Fitting a nanobody to the helices of an antitoxin domain

The surface covered by this binder is largely helical, and it mixes methionines and small hydrophobic residues with basic and acidic side chains. It belongs to an antitoxin Xre/MbcA/ParS-like toxin-binding domain-containing protein from Piscinibacter gummiphilus. The binder is a nanobody of 125 residues. Nothing here is measured in a laboratory: every structure and every outcome is a computed prediction.

Target sequence: MLAQWSRPIILSKIDDRNERMTMRRRMMREIADLAYQLEADRLKAKRWLAGRQLPDFGHRTIVEVVCEGDGEQVLRQLEKHQRLI

Starting nanobody: EVQLVESGGGLVEAGGSLRLSCVASGLTFRYYNMAWFRQVPGQEREFVSHISSDGGSTYYADSVKGRFTISRDNAKNAMYLQMNELKPDDTAVYYCAAQLPFDDDVYSEDDYLFWGQGTQVTVSS

Computed backbone of the complex, before any changes:
Amino acid sequence: MLAQWSRPIILSKIDDRNERMTMRRRMMREIADLAYQLEADRLKAKRWLAGRQLPDFGHRTIVEVVCEGDGEQVLRQLEKHQRLI
Amino acid sequence: EVQLVESGGGLVEAGGSLRLSCVASGLTFRYYNMAWFRQVPGQEREFVSHISSDGGSTYYADSVKGRFTISRDNAKNAMYLQMNELKPDDTAVYYCAAQLPFDDDVYSEDDYLFWGQGTQVTVSS
Repeated sequence: MLAQWSRPIILSKIDDRNERMTMRRRMMREIADLAYQLEADRLKAKRWLAGRQLPDFGHRTIVEVVCEGDGEQVLRQLEKHQRLI
Repeated sequence: EVQLVESGGGLVEAGGSLRLSCVASGLTFRYYNMAWFRQVPGQEREFVSHISSDGGSTYYADSVKGRFTISRDNAKNAMYLQMNELKPDDTAVYYCAAQLPFDDDVYSEDDYLFWGQGTQVTVSS
């Protein structure tokens, strides 16, 4: 009885975490792919992905923004401006 | 600026042990997967070991399984490689490297964005 109640709650929390991780993984990949398309200099693109502190995102880096769940907003700005922000 | 700094290399007799450290700065370390690669002059870099950002998954090259143990301490921004039962074939420059989060390809060096300058490990017979 108690194990049955605990398992659904634990599984639900794991499922929610897995869904968020899957979305963040996809978002990281999409942002990186677009950055490489927009910036022919691979070193410059890598520096942007890992080190650029974005003013409109509280000076967080891309990795921080994506890991904190806000990557879609970055992707939309890249798509809108068609340049690294 | 991101920096990865390896230390702990040196000269050791076969059968001995060394512990390598990699200290990171300029990145939010806990978000990155980390790995060790090694290189003998004139050869391609060879994958050694990988650890996920939370430490929950580890991978090893077959040549080091059972002898090397990777670990990390996210509070110290550090990753480690405990190398036991060292062989002359383990002689190389060892590099730490940082991989974007959520990348599933642990073996390809092309997916690692940041690299240290390397630390020499020499195993004498």

Residues are numbered sequentially along each chain, not by an antibody scheme. In the starting model, Thr28, Tyr31 and Tyr32 of the nanobody's CDR1 loop meet the target's stretch from Val63 to Glu68. In CDR3, Pro101 lies against the target's Val63 and Cys67, Phe102 and Asp104 reach the helix bearing its Arg25, and Leu113 and Phe114 rest on its Lys46 and Ala50. All mutations are in the nanobody, and each variant is compared with the baseline, the best design so far.

P101L+F102D comes out behind in the prediction. The nanobody's Phe102 lies among the target's Met21, Arg24, Arg25, Met28 and Cys67. Aspartate in its place forms salt bridges with Arg25 and Arg29 but gives up most of that packing. Leucine at 101 loses the proline's contact with Val63, and the pose shifts. The new charge pairs apparently cannot repay the lost nonpolar contact, though the two mutations share the result.

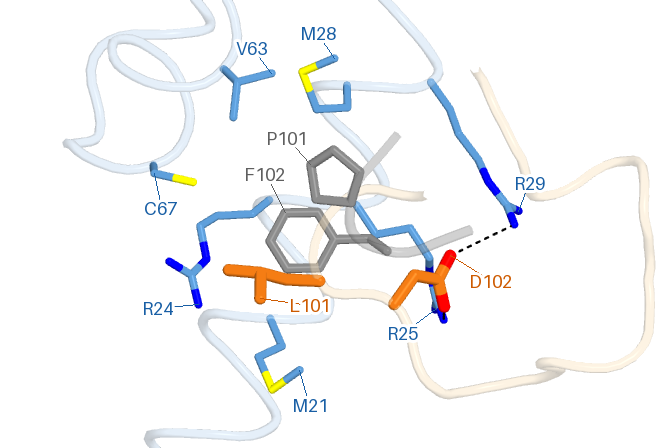
P101L+F102D near the target's Met21, Arg25, Met28, Arg29, Val63 and Cys67, with old side chains gray, new ones orange and target residues blue. These views use one predicted model apiece and draw its polar contacts as dashes; the text counts only contacts that most of the models share.

D54I+L113Y falls far behind, with no reliable placement of the nanobody. In the baseline, Asp54 of CDR2 has no lasting contact with the target, while Leu113 leans on the target's Lys46. Tyrosine may be too bulky there, or isoleucine may disturb CDR2.

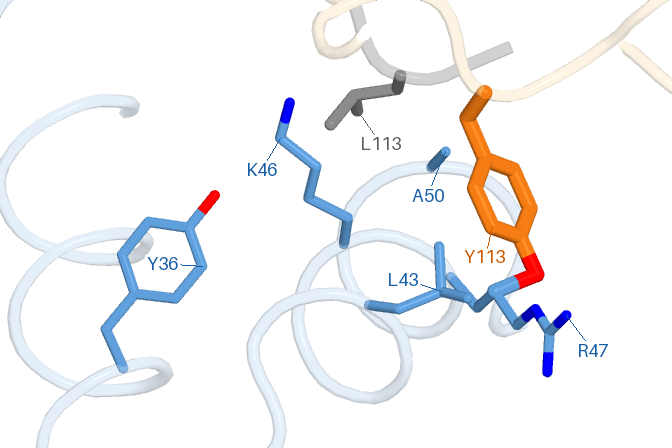
L113Y beside the target's Tyr36, Leu43, Lys46, Arg47 and Ala50.

L113E alone also comes out behind. An acid might seem a natural partner for the target's Lys46, but no salt bridge appears. The glutamate residue instead hydrogen bonds to the target's Tyr36 and makes a backbone hydrogen bond with Lys46, while the leucine's packing is lost. Lysine has a long hydrocarbon stem, and position 113 seems better used to cover it.

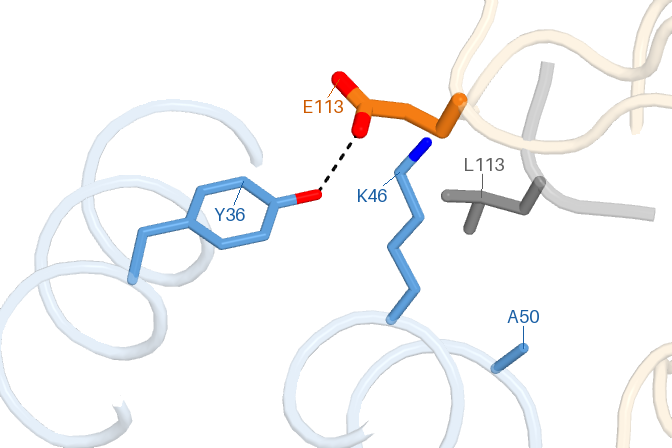
L113E with the target's Tyr36, Lys46 and Ala50.

With L100F+L113R, the prediction puts the variant far behind and settles on no dependable complex. The nanobody's Leu100, which only grazes the target's Val63, becomes a larger ring, and a positive charge replaces the leucine beside the target's Lys46. Crowding and repulsion are both plausible causes.

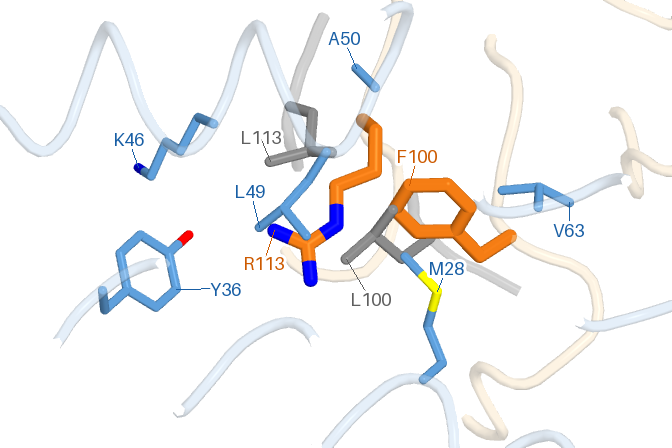
L100F+L113R among the target's Met28, Tyr36, Lys46, Ala50 and Val63.

L100I+D103E comes out far ahead. Isoleucine at 100 sits against both Lys46 and Val63 of the target, where leucine hardly touches Val63. Aspartate at 103 has no steady partner, but glutamate, one carbon longer, forms a salt bridge with Lys46. CDR1 adjusts too: Tyr31 trades packing against the target's Val63 for Glu68, and Tyr32 gains Ala50. Both mutations keep their chemistry while changing shape or reach, and either could account for much of the gain. The pair becomes the baseline.

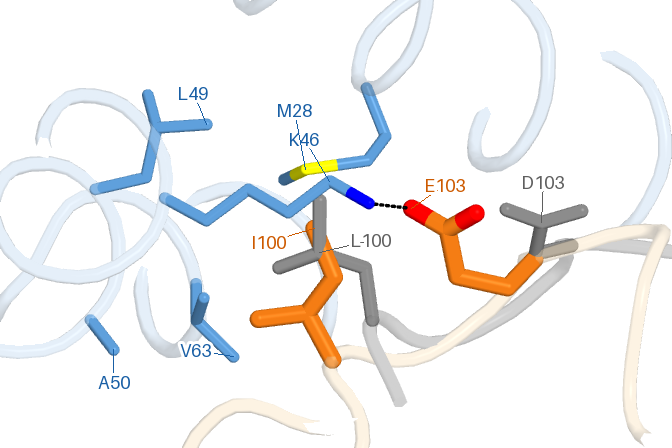
L100I+D103E near the target's Met28, Lys46, Leu49, Ala50 and Val63.

D110S finishes about level and is not kept. The aspartate brushes the target's Leu43 and the serine brushes its Lys46, so little is given up or gained.

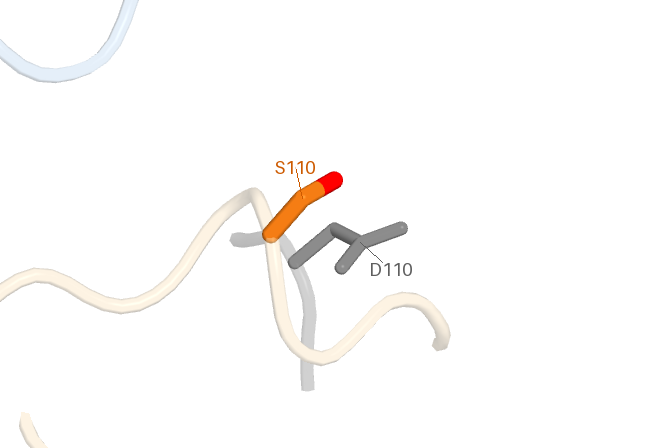
D110S, with no target residue close enough to be drawn.

L113V moves ahead in the prediction and joins the baseline. By this stage the nanobody's Leu113 lies against the target's Lys46 and Arg47, with a backbone hydrogen bond to Arg47. Valine keeps both packing contacts without that bond. The contacts alone do not explain the gain, but a shorter hydrophobic side chain may fit more easily against the two basic residues.

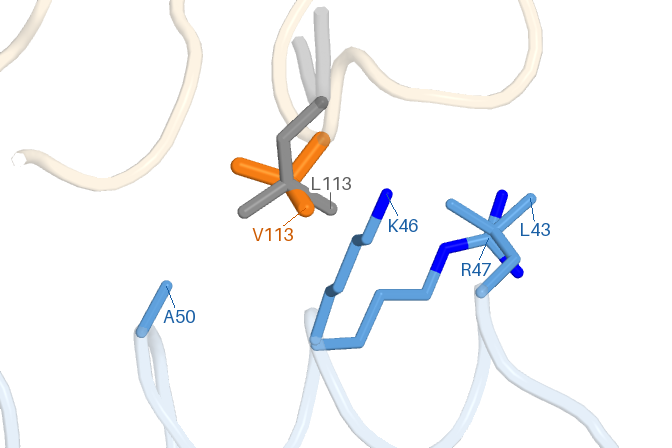
L113V against the target's Leu43, Lys46, Arg47 and Ala50.

V113D lands far behind. Aspartate is close to valine in size, yet it loses the target's Lys46 and Arg47 and retains only a contact with Ala50. The pose shifts, separating the nanobody's Tyr31 from Glu68, Tyr32 from Ala50 and Phe102 from Arg24. Like glutamate earlier, this acid finds no salt bridge, which suggests that the position needs a nonpolar surface despite the positive charges nearby.

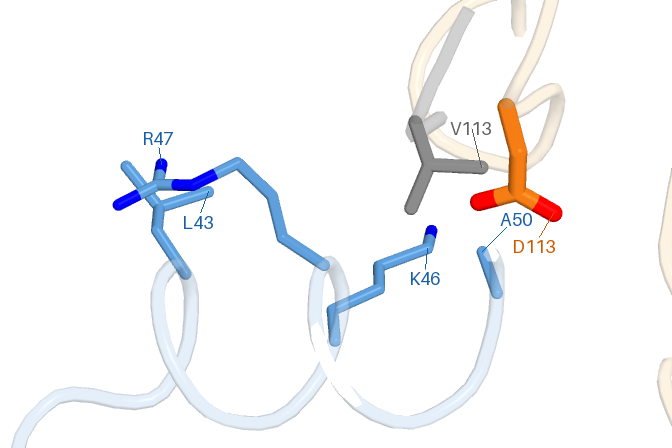
V113D beside the target's Leu43, Lys46, Arg47 and Ala50.

For E103Q+V113Y, the result is again far behind. The nanobody's Glu103 has a salt bridge with the target's Lys46 and a hydrogen bond to its Tyr36. Neutral glutamine keeps neither and only skims Arg25. Tyrosine at 113 touches Lys46 and Ala50 but leaves Arg47. The nanobody's Ile100 and Asp110 pick up contacts, while Tyr31 and Tyr32 lose their packing against the target's Glu68 and Ala50. The missing charge and the added bulk may both contribute.

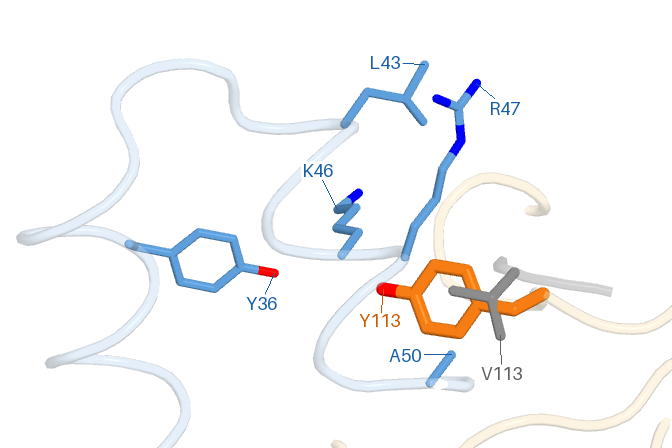
V113Y with the target's Tyr36, Leu43, Lys46, Arg47 and Ala50.

L27F+D110S comes out ahead, and both mutations are carried forward. Neither leucine nor phenylalanine at 27 steadily touches the target, and position 110 stays at the fringe of its Leu43. The new contact is elsewhere, a hydrogen bond from the nanobody's Tyr32 to the backbone of the target's Ala50. Since D110S alone is neutral on an earlier baseline, Phe27 may be helping to position CDR1, but it is never tested by itself.

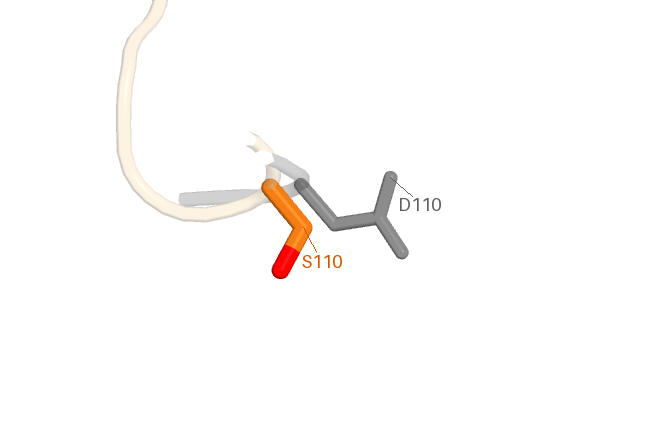
D110S, shown without target residues because none lies near enough.

Y32H+I100E drops far behind, and the predicted pose becomes uncertain. The baseline's Tyr32 covers the target's Ala50 and Val63 and supplies the hydrogen bond just described, while Ile100 spans Lys46 and Val63. A shorter ring and a charged side chain both probably suit this hydrophobic patch poorly.

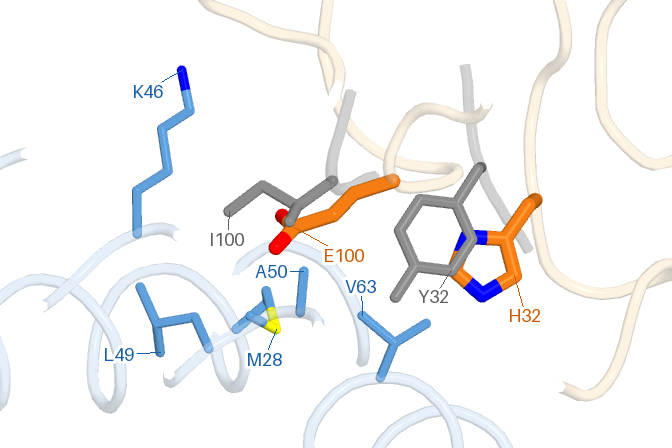
Y32H+I100E near the target's Met28, Lys46, Leu49, Ala50 and Val63.

Y32S+L-for-F at 102, written Y32S+F102L, likewise comes out far behind. Serine at 32 keeps no steady contact. Leucine at 102 still meets the target's Arg25 and Met28, but loses Met21, Arg24 and a backbone hydrogen bond with Arg25. The nanobody's Tyr31 also leaves the target's Glu64 and Glu68 for Val63, and Ile100 gains Leu49 and Ala50. Smaller side chains seem unable to replace the two broad rings, though their separate costs are unknown.

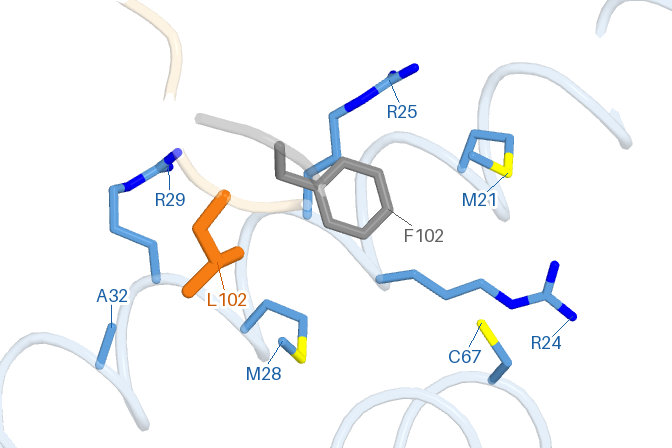
F102L among the target's Met21, Arg24, Arg25, Met28, Arg29 and Cys67.

I100M runs about even with the baseline, so isoleucine stays. Methionine preserves the contacts with the target's Lys46 and Val63 and adds Leu49 and Ala50. Its greater flexibility may offset the extra reach, and touching more residues brings no predicted advantage here.

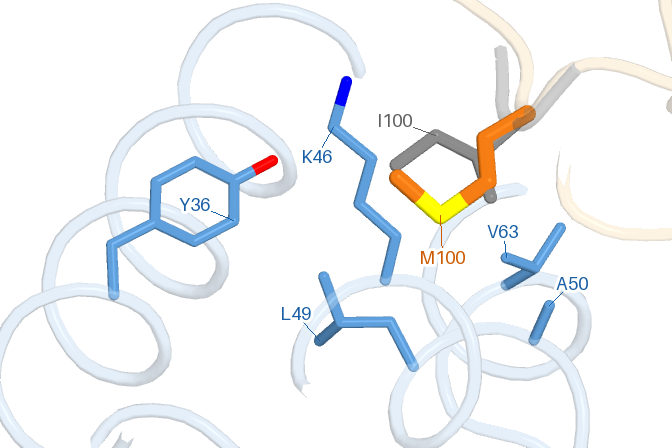
I100M beside the target's Tyr36, Lys46, Leu49, Ala50 and Val63.

The prediction places Y31P+Y32R far behind, without a trustworthy arrangement of the two chains. The nanobody's Tyr31 normally lies across the target's Glu64, Cys67 and Glu68 and hydrogen bonds to Glu68. Proline offers neither an aromatic face nor a hydroxyl, and it restricts the backbone. Arginine at 32 brings a charge to a position facing the target's Ala50 and Val63. Together they probably dismantle much of CDR1's hold.

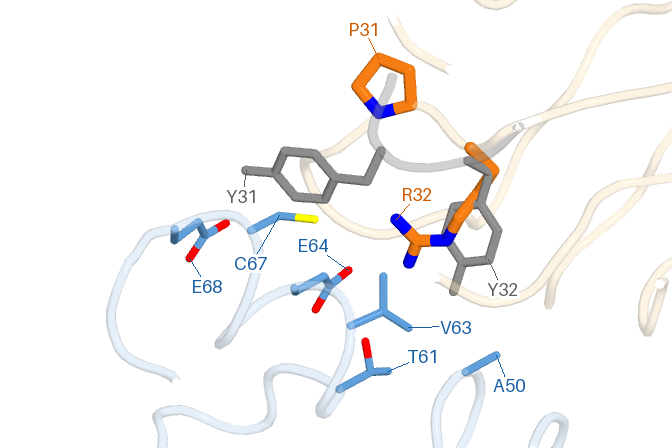
Y31P+Y32R, laid onto the earlier design's pose, near the target's Ala50, Val63, Glu64, Cys67 and Glu68.

D104Y+S110G comes out about level and is set aside. The nanobody's Asp104 gives up its salt bridge with the target's Arg25, leaving a tyrosine in light contact with Arg25 and Arg29, and Phe102 loses its backbone hydrogen bond. Glycine at 110 grazes the target's Leu43 as serine does. This salt bridge appears dispensable, perhaps because it is exposed to water.

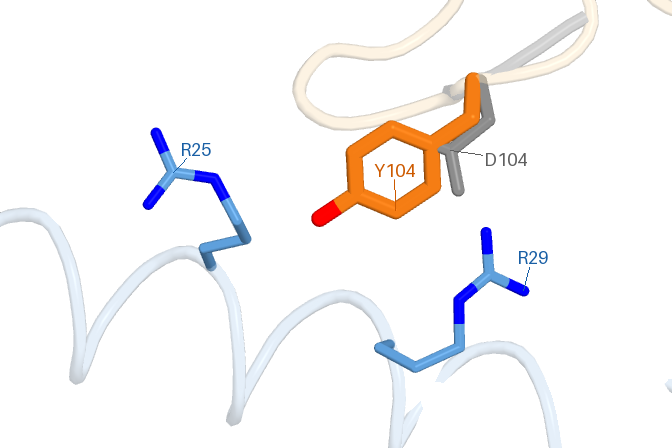
D104Y next to the target's Arg25 and Arg29.

S110F leaves the prediction essentially unchanged and is not adopted. Even a large ring makes only glancing contact with the target's Leu43, as expected for a position at the rim of the interface.

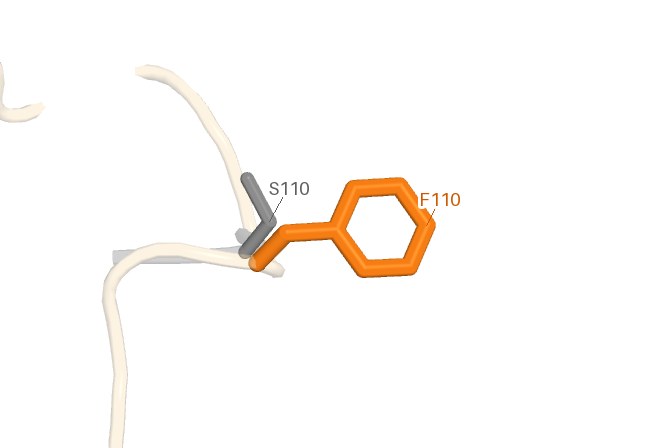
S110F, with no target residue within drawing distance.

The best design overall carries L27F+L100I+D103E+D110S+L113V. It comes out far ahead of the start, with a confidently predicted interface.

Final nanobody: EVQLVESGGGLVEAGGSLRLSCVASGFTFRYYNMAWFRQVPGQEREFVSHISSDGGSTYYADSVKGRFTISRDNAKNAMYLQMNELKPDDTAVYYCAAQIPFEDDVYSESDYVFWGQGTQVTVSS

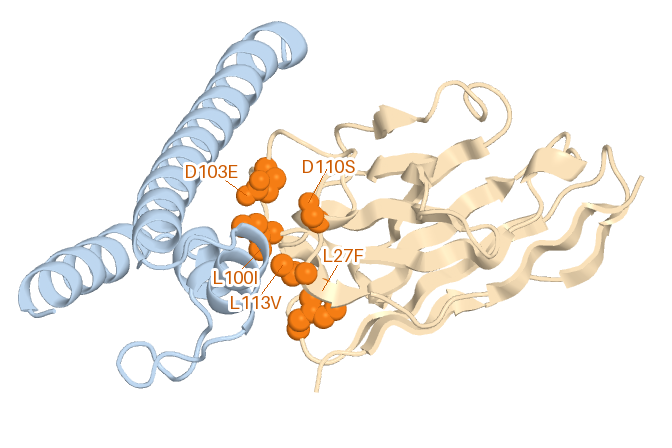
The whole final complex, with the target pale blue, the nanobody pale orange and the side chains that differ from the start as orange spheres.

For this target, the predictions favor an interface carried by aromatic and compact hydrophobic side chains. On the nanobody, that means Tyr31 against the target's Glu64, Cys67 and Glu68, Tyr32 over Ala50 and Val63, and Phe102 among Met21, Arg24, Arg25 and Met28, with Pro101 beside Val63 and Cys67. The evidence for keeping these comes from paired mutations. The target's Lys46 appears best met in two ways: by packing from isoleucine or methionine at 100 and valine at 113, and by salt bridges, which Glu103 and Asp111 supply in the final model. Phe27 is worth retaining for a possible indirect effect, while position 110, and apparently 104, leave room for change.

The predictions most clearly disfavor an acid at nanobody position 113. With less certainty, they also argue against tyrosine or arginine there, phenylalanine or glutamate at 100, removing the charge at 103, and replacing the interface's aromatic rings with small or charged side chains.